# Mutating a nanobody against a bacterial peptidyl-prolyl cis-trans isomerase

Target, a bacterial peptidyl-prolyl cis-trans isomerase: MSRQKLPSGLKIKDTQVGTGAVAERGKLVTIHYRCWQNKGESCGNSHETGQPYSFILGRRQAIAGLEYGVEGMKIGGIRQIVVSPHLAYGKNKVAGLPANAALRFEIELLNIQSPDPHQIPTTK

Starting nanobody, numbered sequentially like the target: QVQLQESGGGLVQAGGSLTLSCAVSGLTFSNYDFGWFRQAPGKEREFVAAINSSGDSTYYTDSVKGRFTISRDNAKNTVFLQMNSLKPEDTAVYYCAAVRSFPFVDYESPDAYDYWGQGTQVTVSS

Structure prediction before any mutation:
Amino acid sequence: MSRQKLPSGLKIKDTQVGTGAVAERGKLVTIHYRCWQNKGESCGNSHETGQPYSFILGRRQAIAGLEYGVEGMKIGGIRQIVVSPHLAYGKNKVAGLPANAALRFEIELLNIQSPDPHQIPTTK
Amino acid sequence: QVQLQESGGGLVQAGGSLTLSCAVSGLTFSNYDFGWFRQAPGKEREFVAAINSSGDSTYYTDSVKGRFTISRDNAKNTVFLQMNSLKPEDTAVYYCAAVRSFPFVDYESPDAYDYWGQGTQVTVSS
């Protein structure tokens, strides 16, 4: 199966390919995730909190590496990604992450919905 | 109905200081992250600063680091931007923006934000 062109600094490996609907831009996606830094420090684990994370794909609400990493997953899929700093927070320190942090995720796509029209931003 | 209202803009000499305020209503303030953006005539709206819901993480564009400080007062539902050592290139309309707090928000992206203020003009004379 052919790979789509990925942005520089994002690596993707599907550890389980889902069988359901495909995550497309404009859809509200719901994921479980585990996040860690290169040395293994955790940056979050939605399985432990029991709180899945939802966002509108393609809205640039989440960091670019996570948005590109989820795009194209199918419901039930599990995907590992490596996100270089420029697709995350770059030189900035954000809540428990050092500057220039590369982030690693394991993502499980749980659900895809059409968003409520009021959830789609109107940029001006 | 959510409203963000900026104030505190004006005319200031280069090297001077201003404090911008963003009064927020119609949302649960503590559930939101906030950003400041600015737009000079003929240019795209650009990111200035952001602050997370707890206030323990701040994020600045390189050109304002060390000069601007974003803060929030959850008791007053107000976001602030302290601007020191102002330069003529800081001249712009400054906008406050709000986004529901989520893990890994892309703070630099205008499209990440759900609500926007009307803006306040800052003019820095040389």

All structures and mutation effects here come from computational prediction, not measurement.

## Candidate 1: Thr58→Trp, Tyr113→Thr

Problem: The starting nanobody is the working design. How do Thr58→Trp in CDR2 and Tyr113→Thr in CDR3 affect it?

Solution: Predicted affinity is about the same, so neither mutation is kept. Trp58 only grazes the target's Lys93, as threonine did. Thr113 gives up a faint contact with target Arg59, while the nanobody's Tyr107 gains one with Val94. Both mutated side chains seem peripheral.

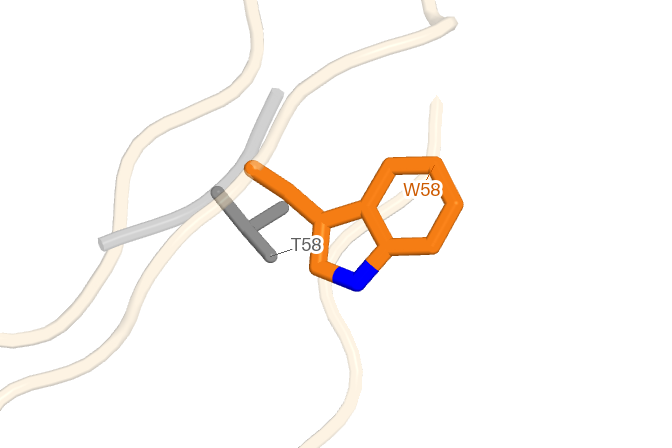
Thr58→Trp, with the old side chain gray and the new one orange; target residues, blue in close-ups, are too distant to appear. Throughout, dashed lines are the polar contacts of just the one model drawn; the description keeps to bonds found in a majority of the models.

## Candidate 2: Tyr59→Ile, Phe104→Met, Asp106→Val, Glu108→Thr

Problem: What follows from Tyr59→Ile in CDR2 with Phe104→Met, Asp106→Val and Glu108→Thr in CDR3?

Solution: Predicted affinity is lower, and the complex cannot be modelled reliably. In the working design, Phe104 sits among the target's Tyr33, Cys35, Ile63, Leu66, Leu103 and Phe105. Flexible methionine may fill this hydrophobic pocket less well than a flat ring. However, Tyr59's hydrogen bond to target Asn92 is also removed, and four simultaneous changes leave the cause open.

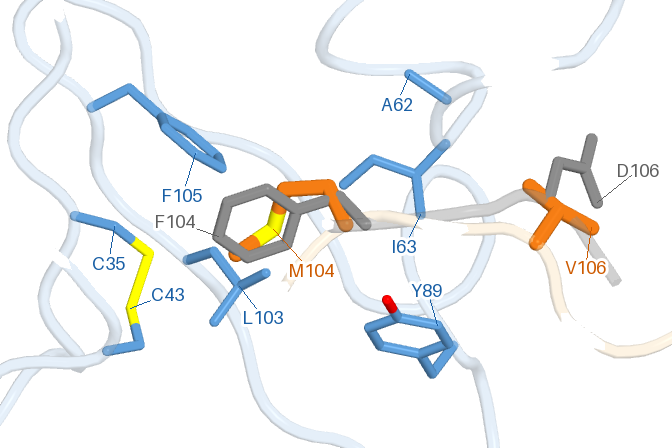
Phe104→Met and Asp106→Val, with target residues including Cys35, Ala62, Ile63 and Phe105.

## Candidate 3: Tyr107→Ser, Tyr113→Leu

Problem: How does CDR3 fare when two tyrosines change, Tyr107→Ser and Tyr113→Leu?

Solution: The pair gives lower predicted affinity and no dependable structure. Tyr107 normally rests against the target's Tyr89, a contact that little serine could hardly reproduce. Since candidate 1 tolerates losing Tyr113, position 107 is the likelier cause.

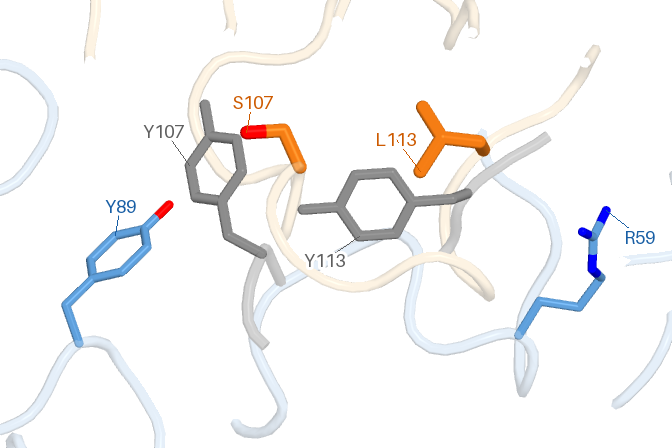
Tyr113→Leu and Tyr107→Ser beside target Arg59 and Tyr89.

## Candidate 4: Asp106→Phe, Tyr107→Glu, Ser109→Tyr, Ala112→Trp

Problem: What happens when CDR3 takes Asp106→Phe, Tyr107→Glu, Ser109→Tyr and Ala112→Trp together?

Solution: Predicted affinity is much lower, with the binding mode unresolved. The original Asp106, Ser109 and Ala112 lie against the target's Ala62, Arg60 and Gln61, respectively. Three large rings may crowd that loop, while glutamate replaces the ring that met target Tyr89.

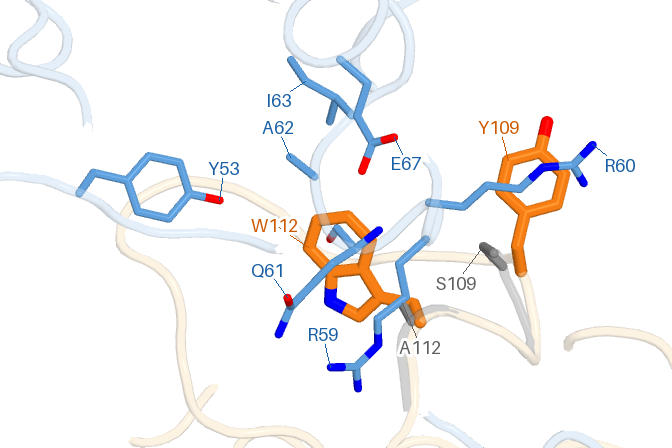
Ala112→Trp and Ser109→Tyr, laid onto the earlier design's pose, near target Arg59, Arg60 and Gln61.

## Candidate 5: Val105→Ile, Asp106→Asn

Problem: What do the conservative CDR3 mutations Val105→Ile and Asp106→Asn do?

Solution: Predicted affinity is higher, and this becomes the working design. Ile105 keeps the backbone hydrogen bond to target Tyr89. Asn106 still pairs its backbone with that of target Gln61 and lies against Ala62. These unchanged contacts do not explain the gain, though removing a charge could make position 106 easier to bury.

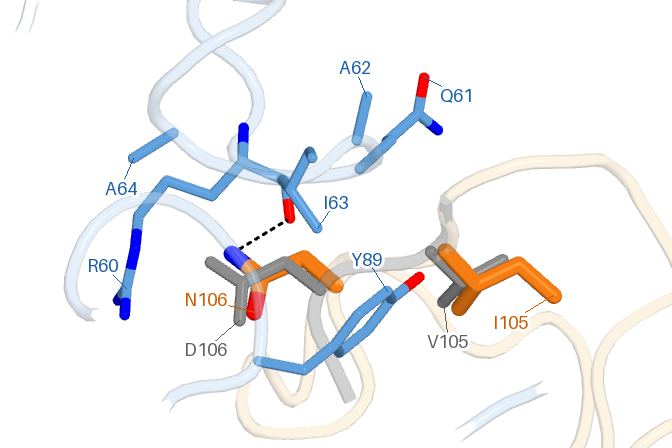
Asp106→Asn and Val105→Ile, with target residues including Gln61, Ala62 and Tyr89.

## Candidate 6: Ile105→Val, Asp111→Gly

Problem: How does the reversal Ile105→Val fare alongside Asp111→Gly, also in CDR3?

Solution: There is little change in predicted affinity, and the working design stays. Valine makes the same backbone bond to target Tyr89. Gly111 trades a hydrogen bond to target Thr123 for glancing contacts with Arg59 and Gln61. This hints that Asn106 matters more than Ile105, although the second mutation clouds the comparison.

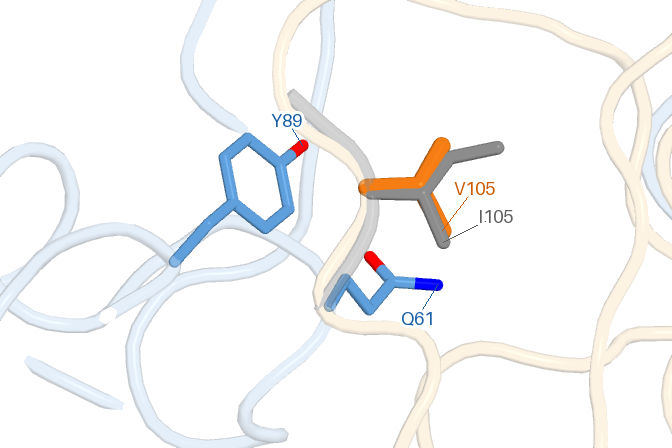
Ile105→Val near target Gln61 and Tyr89.

## Candidate 7: Ser57→Arg, Pro103→Glu, Ser109→Asp, Tyr113→Phe

Problem: What results from Ser57→Arg in CDR2 plus Pro103→Glu, Ser109→Asp and Tyr113→Phe in CDR3?

Solution: Much lower predicted affinity results, without a trustworthy model of the complex. Pro103 ordinarily nestles against the target's Tyr33 and Tyr53, so glutamate would put a charge beside those rings and loosen CDR3. The two serines' hydrogen bonds to the target backbone, at Ala95 and Arg60, are also at risk.

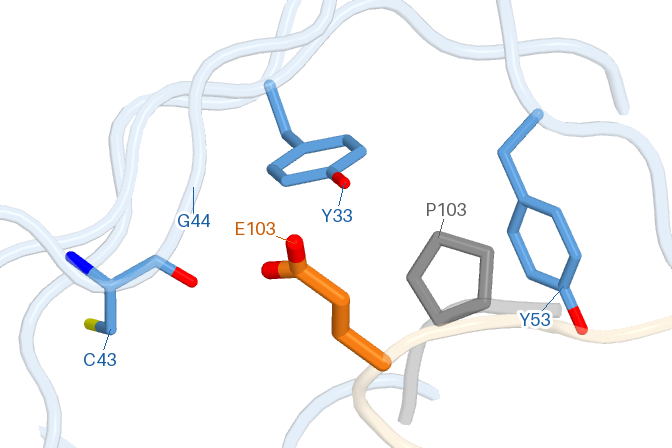
Pro103→Glu with target Tyr33, Cys43, Gly44 and Tyr53.

## Candidate 8: Ser57→Asn, Ala112→Gly

Problem: Where do Ser57→Asn in CDR2 and Ala112→Gly in CDR3 leave the design?

Solution: They leave it with lower predicted affinity. Asn57 leans on the target's Val94 and Ala95 but lacks serine's hydrogen bond to the Ala95 backbone. Gly112 only brushes target Gln61, where alanine also reached Arg60. Meanwhile, the backbone bond of the nanobody's Pro103 switches from target Tyr53 to Tyr89. The lost serine bond may contribute, but neither mutation is tested alone.

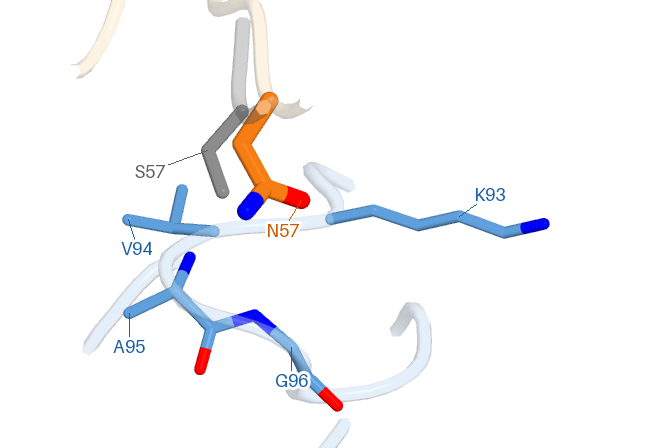
Ser57→Asn beside target Lys93, Val94, Ala95 and Gly96.

## Candidate 9: Phe104→Tyr, Ser109→Arg

Problem: How does the CDR3 pair Phe104→Tyr and Ser109→Arg compare with the working design?

Solution: Its predicted affinity is far lower, and its placement is uncertain. Tyrosine would bring a hydroxyl into the largely nonpolar pocket around target Ile63 and Phe105. Arginine would set a long, positive side chain beside target Arg60. Either could be costly.

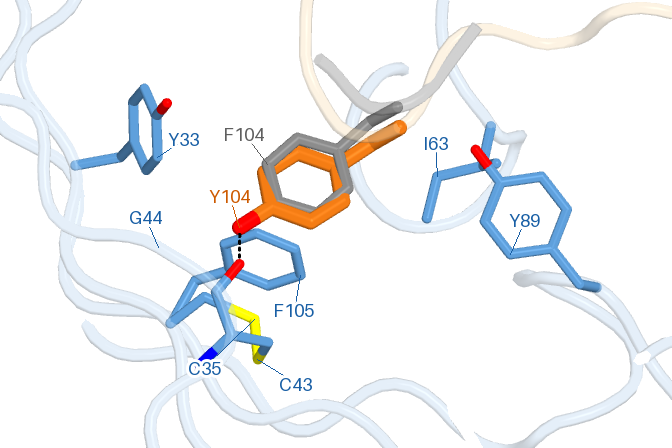
Phe104→Tyr among target residues including Tyr33, Cys35, Ile63 and Phe105.

## Candidate 10: Tyr59→Arg, Tyr107→Phe

Problem: What is the effect of Tyr59→Arg in CDR2 with Tyr107→Phe in CDR3?

Solution: Predicted affinity comes out lower. The working design's Tyr59 touches the target's Tyr89, Asn92 and Val94, whereas arginine retains only Asn92. Phe107 still meets target Tyr89. The contacts therefore point toward lost hydrophobic packing at position 59, though Tyr107's hydroxyl could matter too.

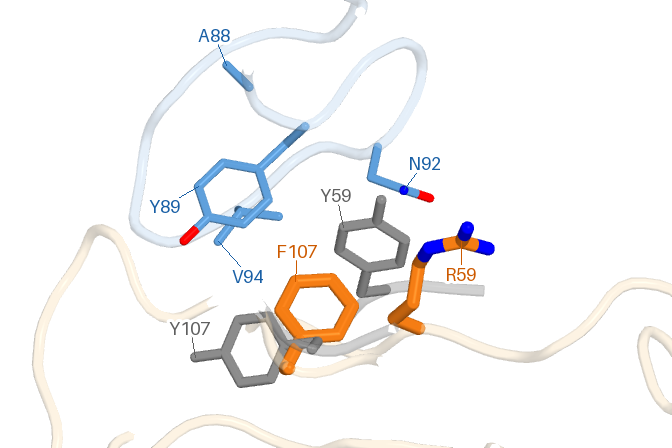
Tyr59→Arg and Tyr107→Phe near target Ala88, Tyr89, Asn92 and Val94.

## Candidate 11: Asn106→Ile, Ser109→Glu

Problem: What do Asn106→Ile and Ser109→Glu do in CDR3?

Solution: Predicted affinity is much lower, and no convincing complex emerges. Glutamate might seem a natural partner for the target's Arg60, but Ser109 bonds to that residue's backbone, a job suited to a short hydroxyl side chain. Branched isoleucine may also disturb the backbone pairing with target Gln61.

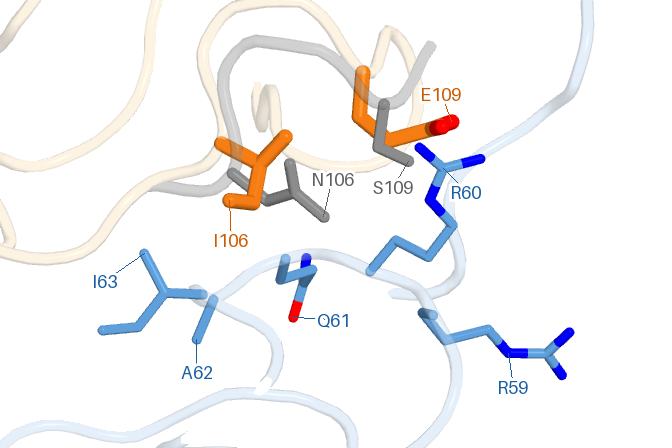
Asn106→Ile and Ser109→Glu along target residues Arg59 to Ile63.

## Candidate 12: Thr58→Glu, Ser109→Val

Problem: How does the nanobody respond to Thr58→Glu in CDR2 and Ser109→Val in CDR3?

Solution: It responds with lower predicted affinity. Val109 still contacts target Arg60 but has no hydroxyl for the hydrogen bond, a plausible cost. Glu58 loses threonine's light contacts with target Lys93 and Val94, forming no lasting salt bridge. The nanobody's Pro103 also loses its bond to target Tyr53.

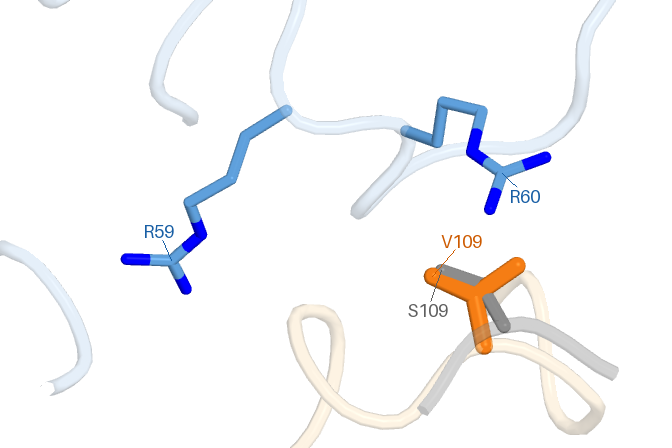
Ser109→Val beside target Arg59 and Arg60.

## Candidate 13: Asn106→Phe, Ser109→Ala

Problem: What comes of Asn106→Phe with Ser109→Ala in CDR3?

Solution: For this pair, predicted affinity is lower. Phe106 preserves the backbone pairing with target Gln61 and the contact with Ala62, so a ring can fit here. Ala109 loses the hydrogen bond and most of its contact with target Arg60, making it the more visible weakness.

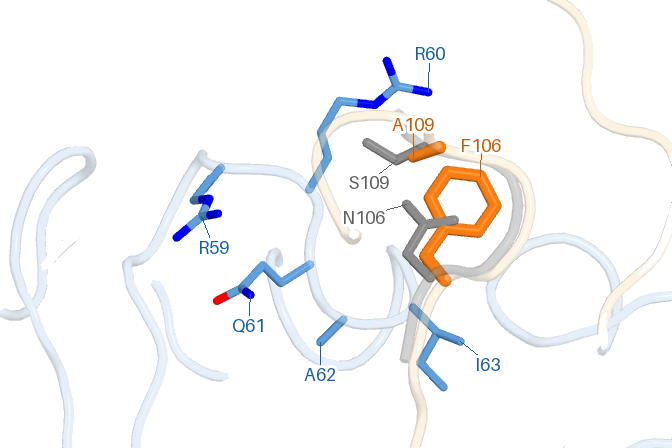
Asn106→Phe and Ser109→Ala along target residues Arg59 to Ile63.

## Candidate 14: Val99→Ile, Ala112→Gly

Problem: What happens when Ala112→Gly is paired with Val99→Ile in CDR3?

Solution: Predicted affinity is higher, and both mutations enter the working design. Ile99 reaches the target's Gln61, which valine did not. Gly112 makes backbone hydrogen bonds to target Arg59 and Gln61. Arg59 also gains a bond from the nanobody's Tyr113 backbone and a salt bridge from Asp114, while Phe102 reaches target Phe55.

These gains appear to outweigh losing Pro103's bond to target Tyr53 and Tyr107's contact with Tyr89. Glycine may let the loop settle closer, but it makes no such bonds in candidate 8, suggesting that it needs Ile99.

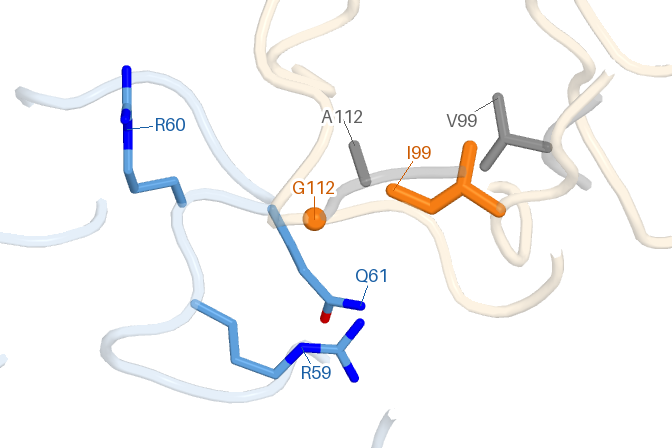
Ala112→Gly and Val99→Ile with target Arg59, Arg60 and Gln61.

## Candidate 15: Ile99→Ser, Glu108→Gly

Problem: How do Ile99→Ser and Glu108→Gly affect CDR3?

Solution: Much lower affinity is predicted, and the nanobody shifts on the target. Ser99 no longer reaches target Gln61, and Gly108 loses a marginal contact with Asn92. The nanobody's Phe102 leaves target Phe55 and Gln61, and Tyr59 loses its bond to Asn92. Contacts gained at target Arg60 and Tyr89 do not compensate. Isoleucine may brace the loop, while another glycine may loosen it.

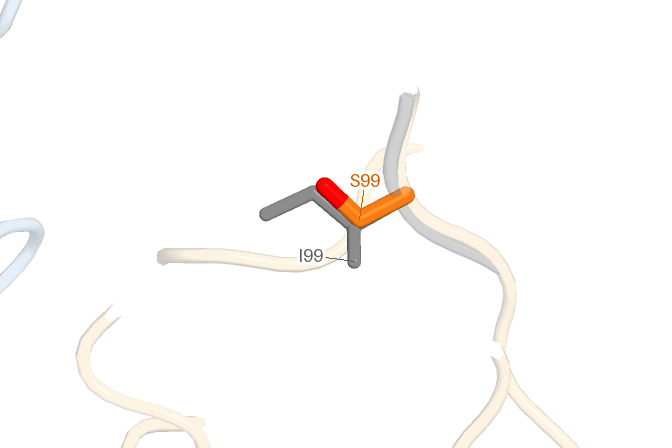
Ile99→Ser, with the old binder laid onto the new pose and no target residue near enough to draw.

## Candidate 16: Ser57→Tyr, Phe104→Val

Problem: What follows from Ser57→Tyr in CDR2 and Phe104→Val in CDR3?

Solution: Predicted affinity is far lower, with no reliable docking arrangement. Ser57 now only skims target Ala95, whereas Phe104 contacts six pocket residues. Valine is hydrophobic but probably too short to fill that space, although bulky Tyr57 could add to the damage.

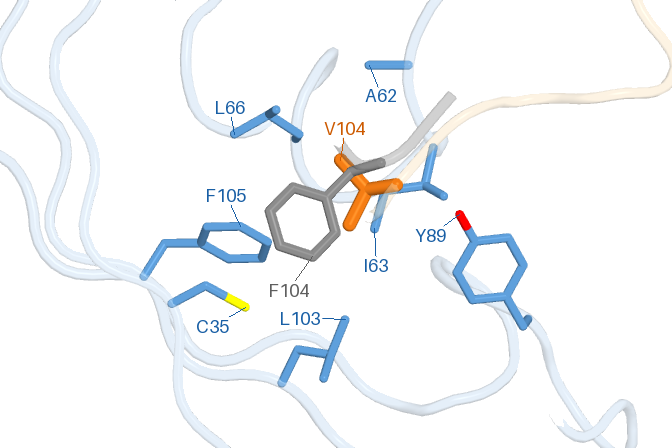
Phe104→Val among target residues including Cys35, Ile63, Leu66, Leu103 and Phe105.

## Candidate 17: Ile99→Val, Asp111→Gly

Problem: How does the CDR3 reversal Ile99→Val fare with Asp111→Gly?

Solution: The combination has lower predicted affinity. Val99 falls short of target Gln61, and Gly111 forfeits the salt bridge that aspartate now makes with target Arg60. Ser109 regains its bond to Arg60, but Gly112 loses its backbone pairing with target Arg59, and Phe102 leaves Phe55 and Ala62. This fits the idea that Ile99 supports the rearranged loop, without isolating its effect.

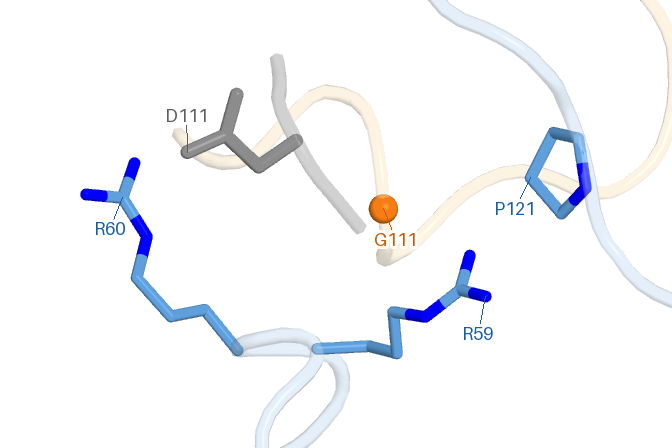
Asp111→Gly near target Arg59, Arg60 and Pro121.

## Candidate 18: Asn31→Arg, Ser57→Asn, Tyr59→Leu, Pro110→Val

Problem: What do Asn31→Arg in CDR1, Ser57→Asn and Tyr59→Leu in CDR2, and Pro110→Val in CDR3 do together?

Solution: Predicted affinity is higher, and all four are kept. Leu59 holds the contacts with target Asn92 and Val94, without tyrosine's hydrogen bond. Asn57 lightly touches target Val94, Ala95 and Gly96. Positions 31 and 110 make no lasting target contact before or after, and target Arg60 loses its bond to Asn106 and salt bridge to Asp111. The contacts do not account for the improvement.

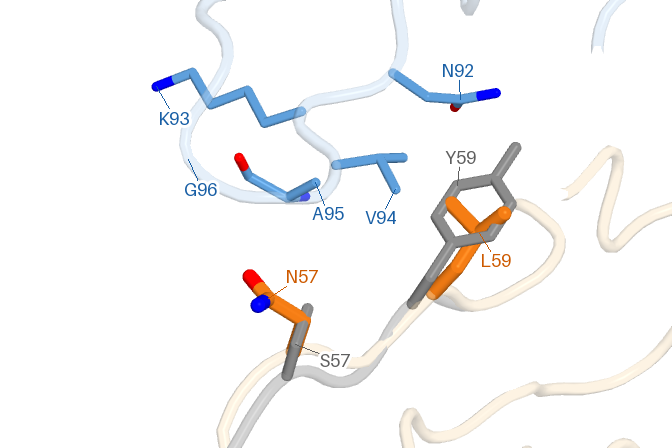
Tyr59→Leu and Ser57→Asn along target residues Asn92 to Gly96.

## What the target wants from a binder

Candidate 18 is the best design, with a confidently modelled interface and far higher predicted affinity than the start. It carries Asn31→Arg, Ser57→Asn, Tyr59→Leu, Val99→Ile, Val105→Ile, Asp106→Asn, Pro110→Val and Ala112→Gly.

Final sequence: QVQLQESGGGLVQAGGSLTLSCAVSGLTFSRYDFGWFRQAPGKEREFVAAINSSGDNTLYTDSVKGRFTISRDNAKNTVFLQMNSLKPEDTAVYYCAAIRSFPFINYESVDGYDYWGQGTQVTVSS

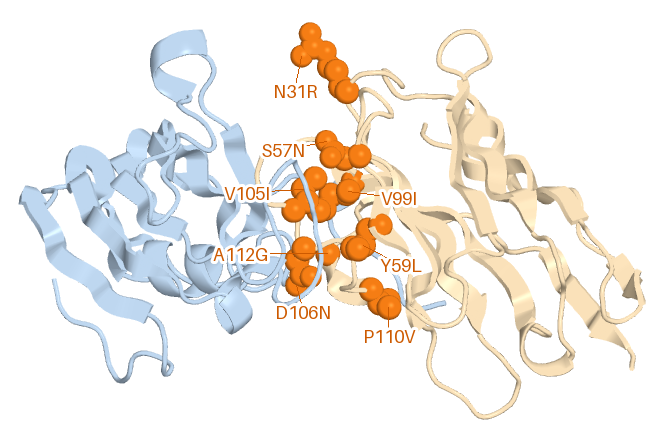
The final complex, with the target pale blue, the binder pale orange and side chains that differ from the start as orange spheres.

The predictions favor a CDR3 anchored by Phe104 in the target's hydrophobic pocket, with Pro103 against target Tyr33 and Tyr53, and Phe102 against Tyr53 and Phe55. Along the target's Arg59–Ala62 loop, they favor hydrophobic Ile99, neutral Asn106, small Ser109 and Gly112, and acidic Asp114 for the salt bridge to Arg59. Much of this recognition uses backbone hydrogen bonds. Near target Val94, leucine or tyrosine suits nanobody position 59, and tyrosine suits 107; the framework's Asp62 pairs with target Lys91.

Because mutations always come in groups, the warnings are inferences. The predictions disfavor replacing Phe104 or Ser109, putting a charge at 103, shortening Ile99, removing the ring at 107 or placing arginine at 59.